Client: The target is a plasmid pRiA4b Orf3-like domain-containing protein from Verrucomicrobiota: MQEYHFKIQYDDFSAELTVGGDQSLYALAQLIIKAVGFDFDHAFQFCDNLKNPYRSEECYTLFADMGEGDENPGVKKTRVSEVFRPRRKMIFHFDYGDDWFFLVTCTTVKESAAKRPFKKIVSTQGTPPTQYQYPGEDAPPPF

The starting design is a 63-residue minibinder: MLSPAFARRRLLRVGRKARRLRRAGRLPRRKRQKLLQELAFLLVPIADDPEWRRRYEAAVRAA

Predicted starting complex, target first:
């Protein structure tokens, strides 16, 4: 089984992850959010344009798995091994309201002796961002 | 997973952000599409409430 190594970066925060190549992009998204310390509570995508994710040509979206009107491939049926290879970078775009952009780098791929599906957080460094700084700042209902 | 109370607050916040960006001329088509997807995602846990379906539809129209 192939073991995919990832570095996740946001400002001075970073995380190192290992994920079996047969794991879905959805599983990778869950692991990223767990490493960052956010609630996994928004729409998201993986996309290829590192400078402007909104202009990406290759995207894998949660919404494609949830409903109609999104022609991109989804994240639940797409495997990590189908998208990533050594040195490939993509943006994990989480929360289209707050636009969290995490840089996802596949650093290396190794052969693994593991006989079962796996994913784990190897390490984290730096200070993770805060998901909701002003939760009570929302305006009252429009009535 | 997503509580109805939180979904309601975020739906209002995302709707206001989308309207603000549109009126400022800072809501290109691709960003608008993603904000609409976020609104649809947030509606899921509160979709059985006619008031919140109406608020969702108003946010879509204003975006």
């Amino acid at each position: 089984m192939q073991e995919y190594h990832f570095k996740i970066q946001y400002d001075d925060f970073s995380a190192e992850l290992t994920v079996g190549g047969d794991q879905s992009l959805y599983a990778l998204a869950q692991l990223i959010i767990k490493a960052v310390g956010f609630d996994f509570d928004h729409a998201f995508q993986f996309c290829d344009n590192l400078k402007n994710p909104y202009r990406s040509e290759e995207c894998y979206t949660l919404f494609a798995d949830m409903g109609e009107g999104d022609e991109n491939p989804g994240v639940k049926k797409t495997r990590v091994s189908e998208v990533f290879r050594p040195r490939r970078k993509m943006i994990f775009h989480f929360d289209y309201g707050d636009d969290w952009f995490f840089l996802v780098t596949c650093t290396t791929v190794k052969e693994s002796a593991a006989k079962r599906p796996f994913k784990k957080i190897v390490s984290t460094q730096g200070t993770p961002p805060t998901q909701y700084q002003y939760p009570g700042e929302d305006a009252p209902p429009p009535f | 997973m997503l509580s109805p109370a939180f979904a309601r607050r975020r739906l209002l916040r995302v709707g206001r952000k989308a309207r603000r960006l549109r009126r400022a001329g800072r809501l290109p088509r691709r960003k608008r599409q993603k904000l609409l997807q976020e609104l649809a995602f947030l509606l899921v846990p509160i979709a059985d409430d006619p008031e919140w379906r109406r608020r969702y539809e108003a946010a879509v129209r204003a975006a």

Where does it sit?

Consultant: Its second helix lies against target H42, A43, Y54, L62, F63, M66 and Y96. Its first helix faces acidic target loops carrying D95, D98 and D138. All structures and outcomes here are computed predictions, not assay results. Each variant changes the template, meaning the best binder so far.

Client: Binder A59, in helix 3, has no steady target contact. Should we expect A59E to bind worse than the template?

Consultant: Yes, it is predicted to be worse. The glutamate makes no steady contact either. Binder F6 loses its contact with target Y132, but the link to this change is unclear.

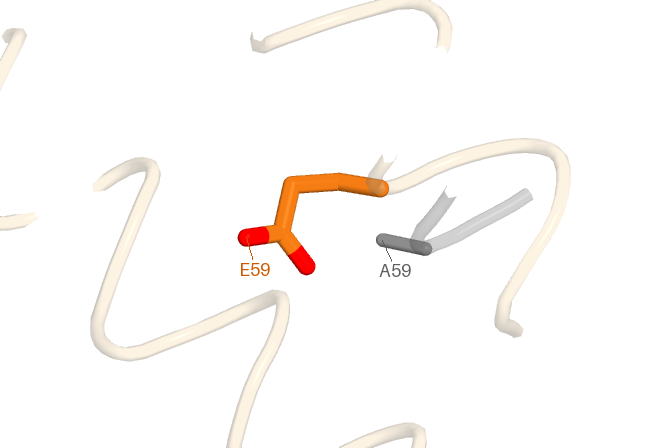
A59E, with no target residue near enough to draw; close-ups show old side chains in gray, new ones in orange and target residues in blue. Here and below, any dashes link polar atoms that lie close in one sampled model; the text counts only contacts that most of the models share.

Client: Binder R30 touches target Y54 and R55, binder E38 hydrogen-bonds to target H42 and the A43 backbone, and binder F41 rests against target D41, H42, A43, L62 and M66. Where does R30Q/E38H/F41W land?

Consultant: Far below the template in the predictions, with no reliable binding position. Bulkier rings at 38 and 41 may crowd the surface around target H42, but no single change can be blamed.

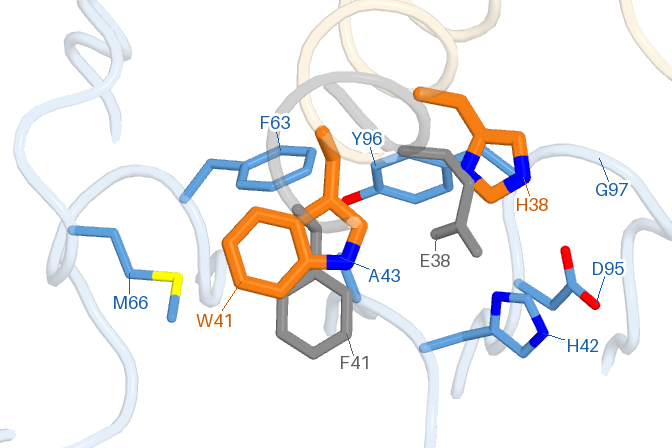
F41W and E38H beside target H42, A43, F63 and M66.

Client: Binder L12, in helix 1, has no lasting target contact. True or false: L12Q is predicted to bind less well?

Consultant: True. Glutamine makes no lasting contact either, and binder R30 gains packing against target Y54, so the contacts don't explain the drop.

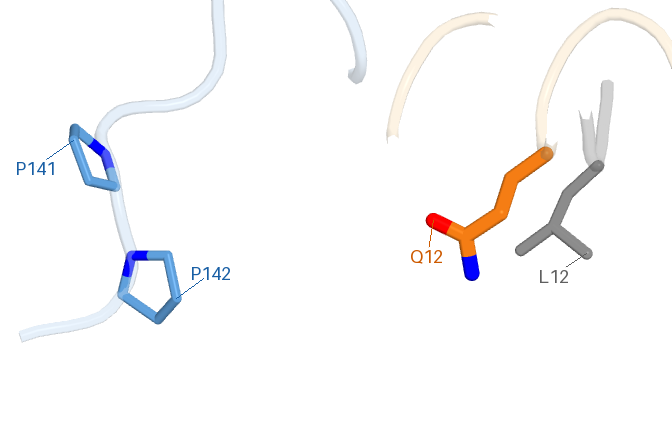
L12Q with target P141 and P142.

Client: Binder L35 grazes target Y96 and G97. Binder Q37 and A40 lie against target F63, with Q37 also touching target Y96 and hydrogen-bonding to D70. Should L35Q/Q37K/A40R be avoided?

Consultant: Yes, predicted binding drops sharply, and no dependable complex emerges. Long, positive side chains may fit poorly beside target F63, though the changes aren't separated.

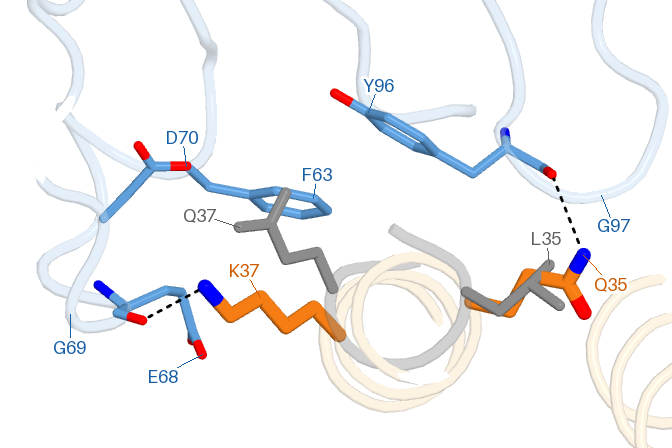
Q37K and L35Q near target F63, D70, Y96 and G97.

Client: Binder F6 leans on target Y132, while binder E38 and F41 meet target H42 and A43. Should we expect F6I/E38N/F41M to bind worse?

Consultant: Yes, it is predicted to be worse. The binder shifts: its I6 has no steady partner, N38 only brushes the target, and M41 lies against target F63 and M66. Binder R10 also loses its salt bridges. Losing the hydrogen bonds at 38 may contribute.

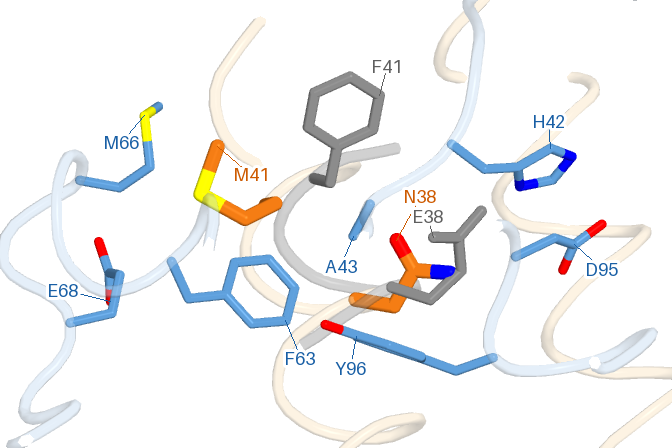
F41M and E38N near target H42, A43, F63 and M66.

Client: Binder Q37 touches target F63 and Y96 and hydrogen-bonds to D70. Where does Q37E land?

Consultant: Above the template in predicted binding, so it is carried forward. Glutamate keeps the aromatic contacts but trades the hydrogen bond for a like charge near target D70, which hardly explains a gain. Binder R30 adds packing against target Y54, but that also happens with L12Q.

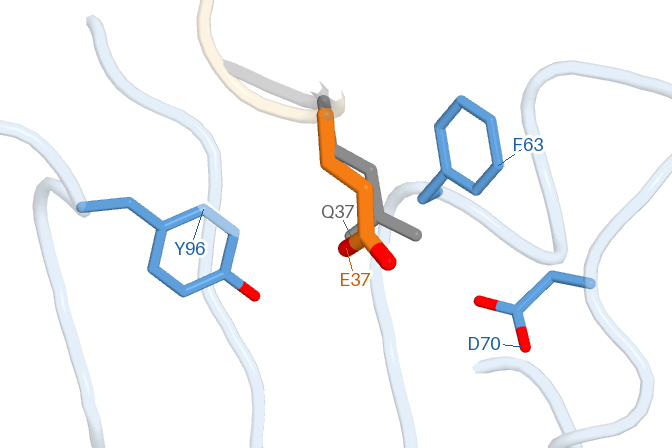
Q37E beside target F63, D70 and Y96.

Client: Binder K34 hydrogen-bonds to target Q45 and lies against Y54 and Y96. True or false: K34E weakens predicted binding?

Consultant: True, and greatly. The binder can no longer be placed with confidence. Lysine probably suits this spot because its long carbon chain lines the tyrosines while its amine donates a hydrogen bond. Glutamate is shorter, cannot donate, and brings negative charge to an acidic surface.

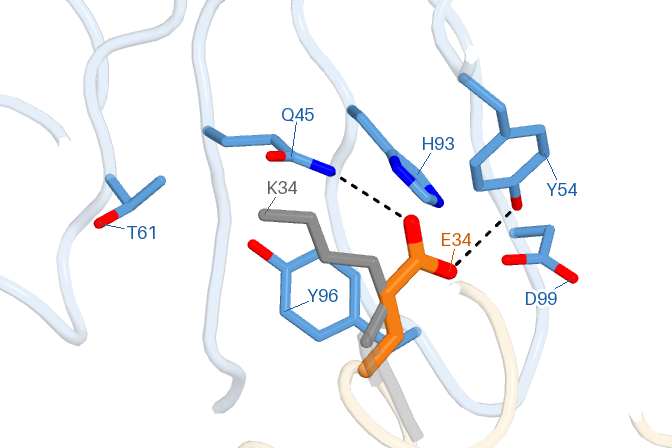
K34E among target Q45, Y54, Y96 and D99.

Client: Binder E38 hydrogen-bonds to target H42 and the A43 backbone, touches Y96 and sits near D95. Should E38D be avoided?

Consultant: No, it improves predicted binding and joins the template. Aspartate keeps those hydrogen bonds and fits against target A43, still near D95. Binder R10 moves from target D95 and D98 to D41 and Y132, while binder F6 leaves that tyrosine. The shorter acid may let the helices seat better.

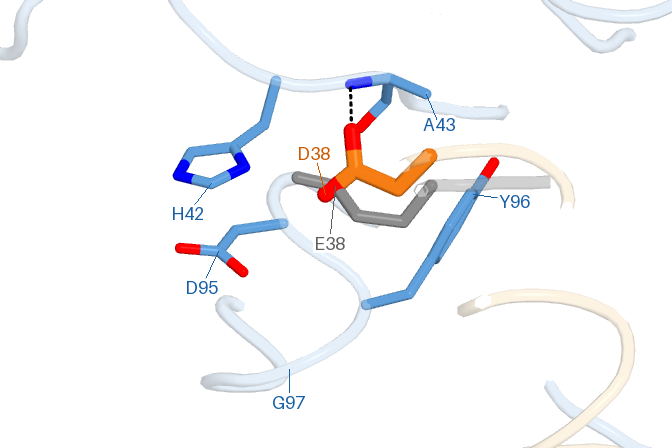
E38D beside target H42, A43, D95 and Y96.

Client: Binder F6 now lacks a steady partner, binder V14 grazes target H42, and binder E37 touches target F63 near D70. Should we expect F6K/V14L/E37Q to bind worse?

Consultant: No, it is predicted to bind better and becomes the template. Binder K6 forms a salt bridge with target D39, binder L14 brushes target G97, and the restored Q37 stays on target F63. Binder D38 gains packing and a backbone hydrogen bond with target Y96. Better charge matching may help, but the credit belongs to the whole set.

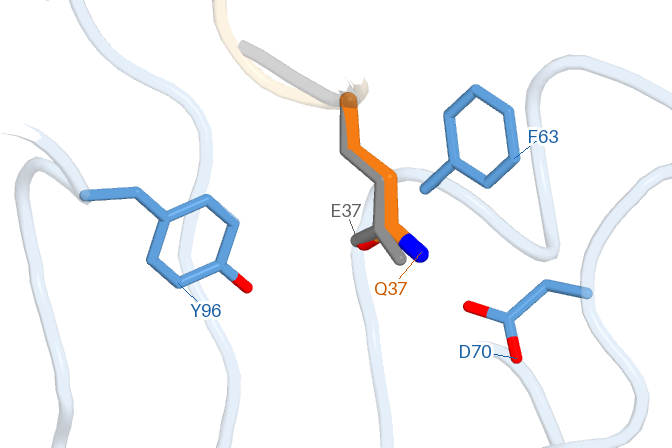
E37Q beside target F63, D70 and Y96.

Client: Binder D38 hydrogen-bonds to target H42, A43 and Y96, binder F41 covers target H42, A43, L62 and M66, and binder D49, in a loop, has no steady partner. Where does D38E/F41Y/D49N land?

Consultant: Far below the template, as modelled. Binder E38 and Y41 keep most contacts and N49 makes none, while binder R10 and K34 lose some packing. Undoing the favorable E38D is a plausible cause, though the contacts don't explain so large a drop.

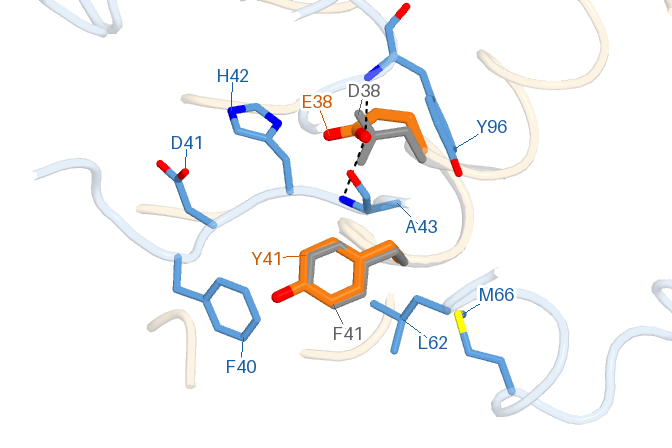
D38E and F41Y near target H42, A43, L62, M66 and Y96.

Client: Binder K31 hydrogen-bonds to target Y54 and the backbone of Y96 and G97, and forms a salt bridge with D99. True or false: K31I is expected to bind less well?

Consultant: True, by a wide margin. Isoleucine keeps only the packing against target Y54, and binder R30 loses its hydrogen bond there. The lysine's charged tip probably secures this end of helix 2 in a way no hydrocarbon can.

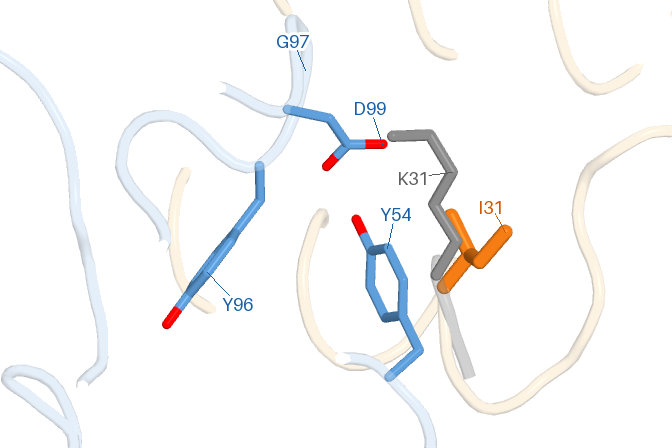
K31I among target Y54, Y96, G97 and D99.

Client: Binder R13 pairs with target D98, E137 and D138, binder K17 pairs with target D98, and binder L35 skims target Y96 and G97. Should R13E/K17Q/L35I be avoided?

Consultant: Not necessarily; it is predicted to be neutral, and the template stays. Binder E13 loses the salt bridges, but binder Q17 hydrogen-bonds to target D98 and the G97 backbone, and binder I35 settles against target Y96 and G97. These gains may offset the loss.

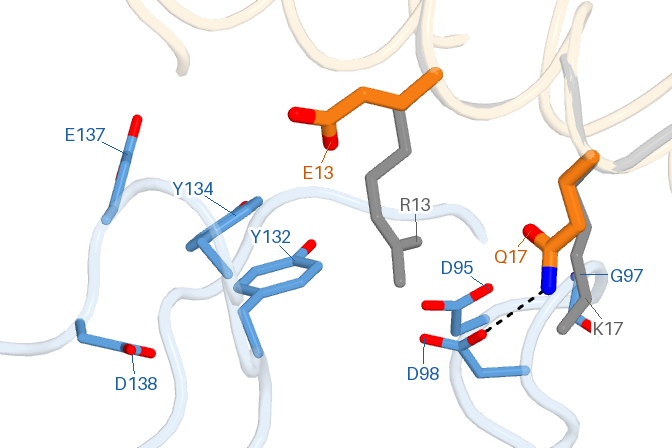
R13E and K17Q near target G97, D98, Y132, E137 and D138.

Client: Besides bridging those acids, binder R13 rests on target Y132. Should we expect R13K alone to bind worse?

Consultant: Yes, it is computed to be worse. Lysine keeps target Y132 and E137 but loses D98 and D138. Arginine's broad tip probably spans the acids better, and here no accompanying change can compensate.

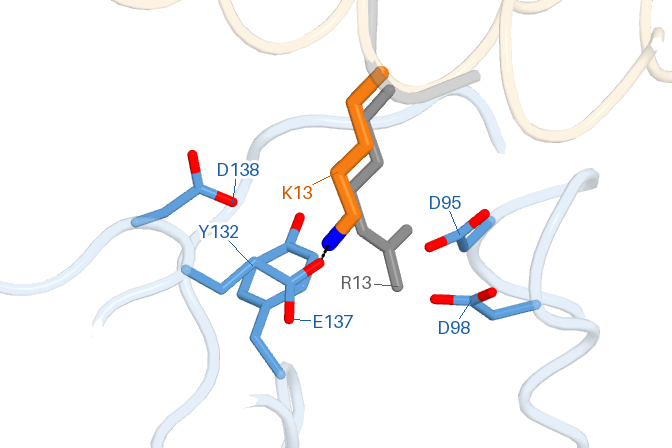
R13K near target D98, Y132, E137 and D138.

Client: Binder K6 pairs with target D39, binder R30 touches target Y54 and R55, and binder V44 grazes target M66. Where does K6E/R30K/V44A land?

Consultant: Far below the template in predicted binding. Binder E6 and A44 have no steady contacts, and K30 keeps its packing against target Y54 without the hydrogen bond. Reversing the charge near target D39 is a likely contributor, but it isn't isolated.

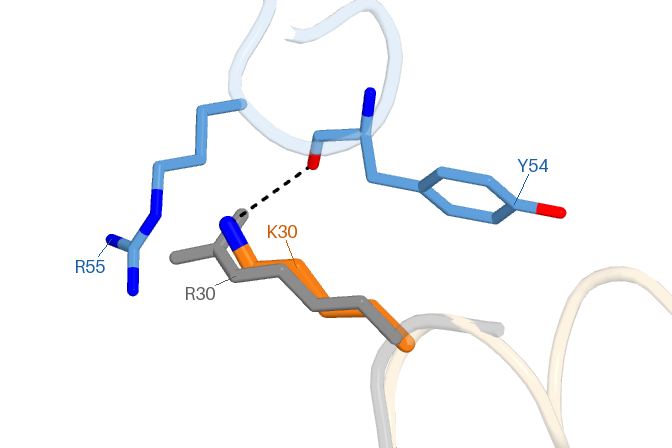
R30K beside target Y54 and R55.

Client: Binder R30 hydrogen-bonds to the backbone of target Y54 and lies against the like-charged R55. True or false: R30I lowers predicted binding?

Consultant: False; it is expected to bind about as well, and the template stays. Isoleucine still touches target Y54. Relief from charge repulsion may balance the lost hydrogen bond.

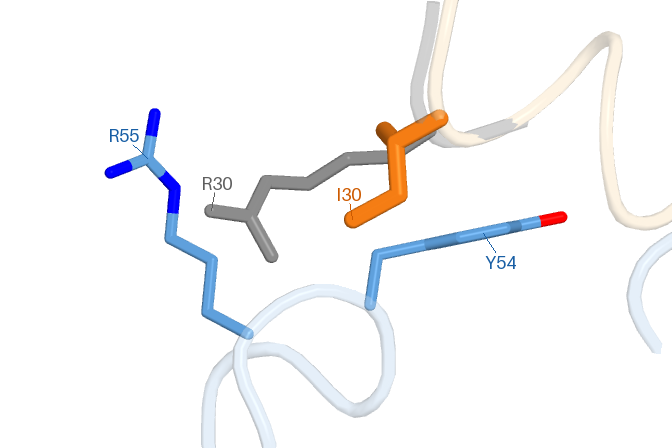
R30I beside target Y54 and R55.

Client: Binder F41 sits against target H42, A43, L62 and M66. Should F41Y be avoided?

Consultant: Not necessarily; predicted binding is about the same, so the template stays. Tyrosine keeps the same contacts, suggesting room for its hydroxyl. That points toward the other changes, or their combination, in the drop with D38E/F41Y/D49N.

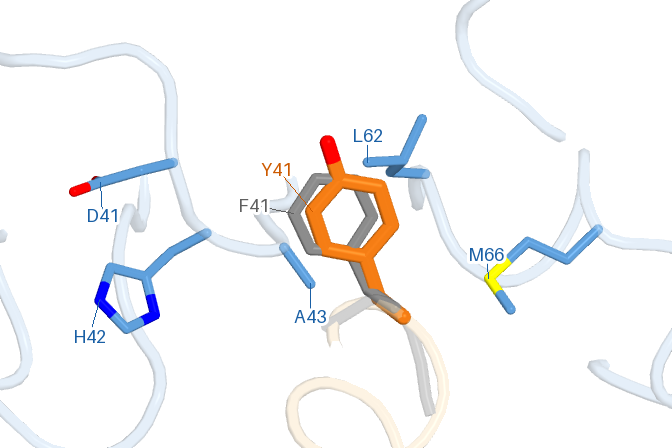
F41Y against target H42, A43, L62 and M66.

Client: Which design is best overall?

Consultant: The one carrying F6K/V14L/E38D, predicted to bind far better than the start, with a confidently modelled interface: MLSPAKARRRLLRLGRKARRLRRAGRLPRRKRQKLLQDLAFLLVPIADDPEWRRRYEAAVRAA

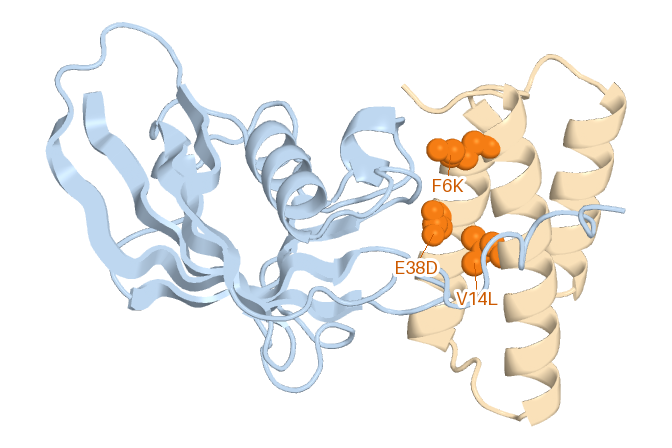
The final complex, with the target pale blue, the binder pale orange and side chains that differ from the start as orange spheres.

Client: What does this target want from a binder?

Consultant: On binder helix 2, the predictions favor lysines at 31 and 34, lying along the target's tyrosines and reaching its D99 and Q45. They favor aspartate over glutamate at 38, bonding to target H42 and nearby backbone, and phenylalanine or tyrosine at 41, against target L62 and M66. Binder position 37 accepts glutamine or glutamate, and 30 accepts arginine or isoleucine.

On helix 1, they favor positive side chains facing the target's acids, as binder K6, R10 and R13 do, with arginine preferred over lysine at 13, although losing that charge is tolerated alongside K17Q/L35I.

They argue against K31I, K34E, and the combinations that put an acid at 6, bulkier rings at 38 and 41, or positive residues at 37 and 40. Positions without target contacts also need care, since L12Q and A59E both lower predicted binding.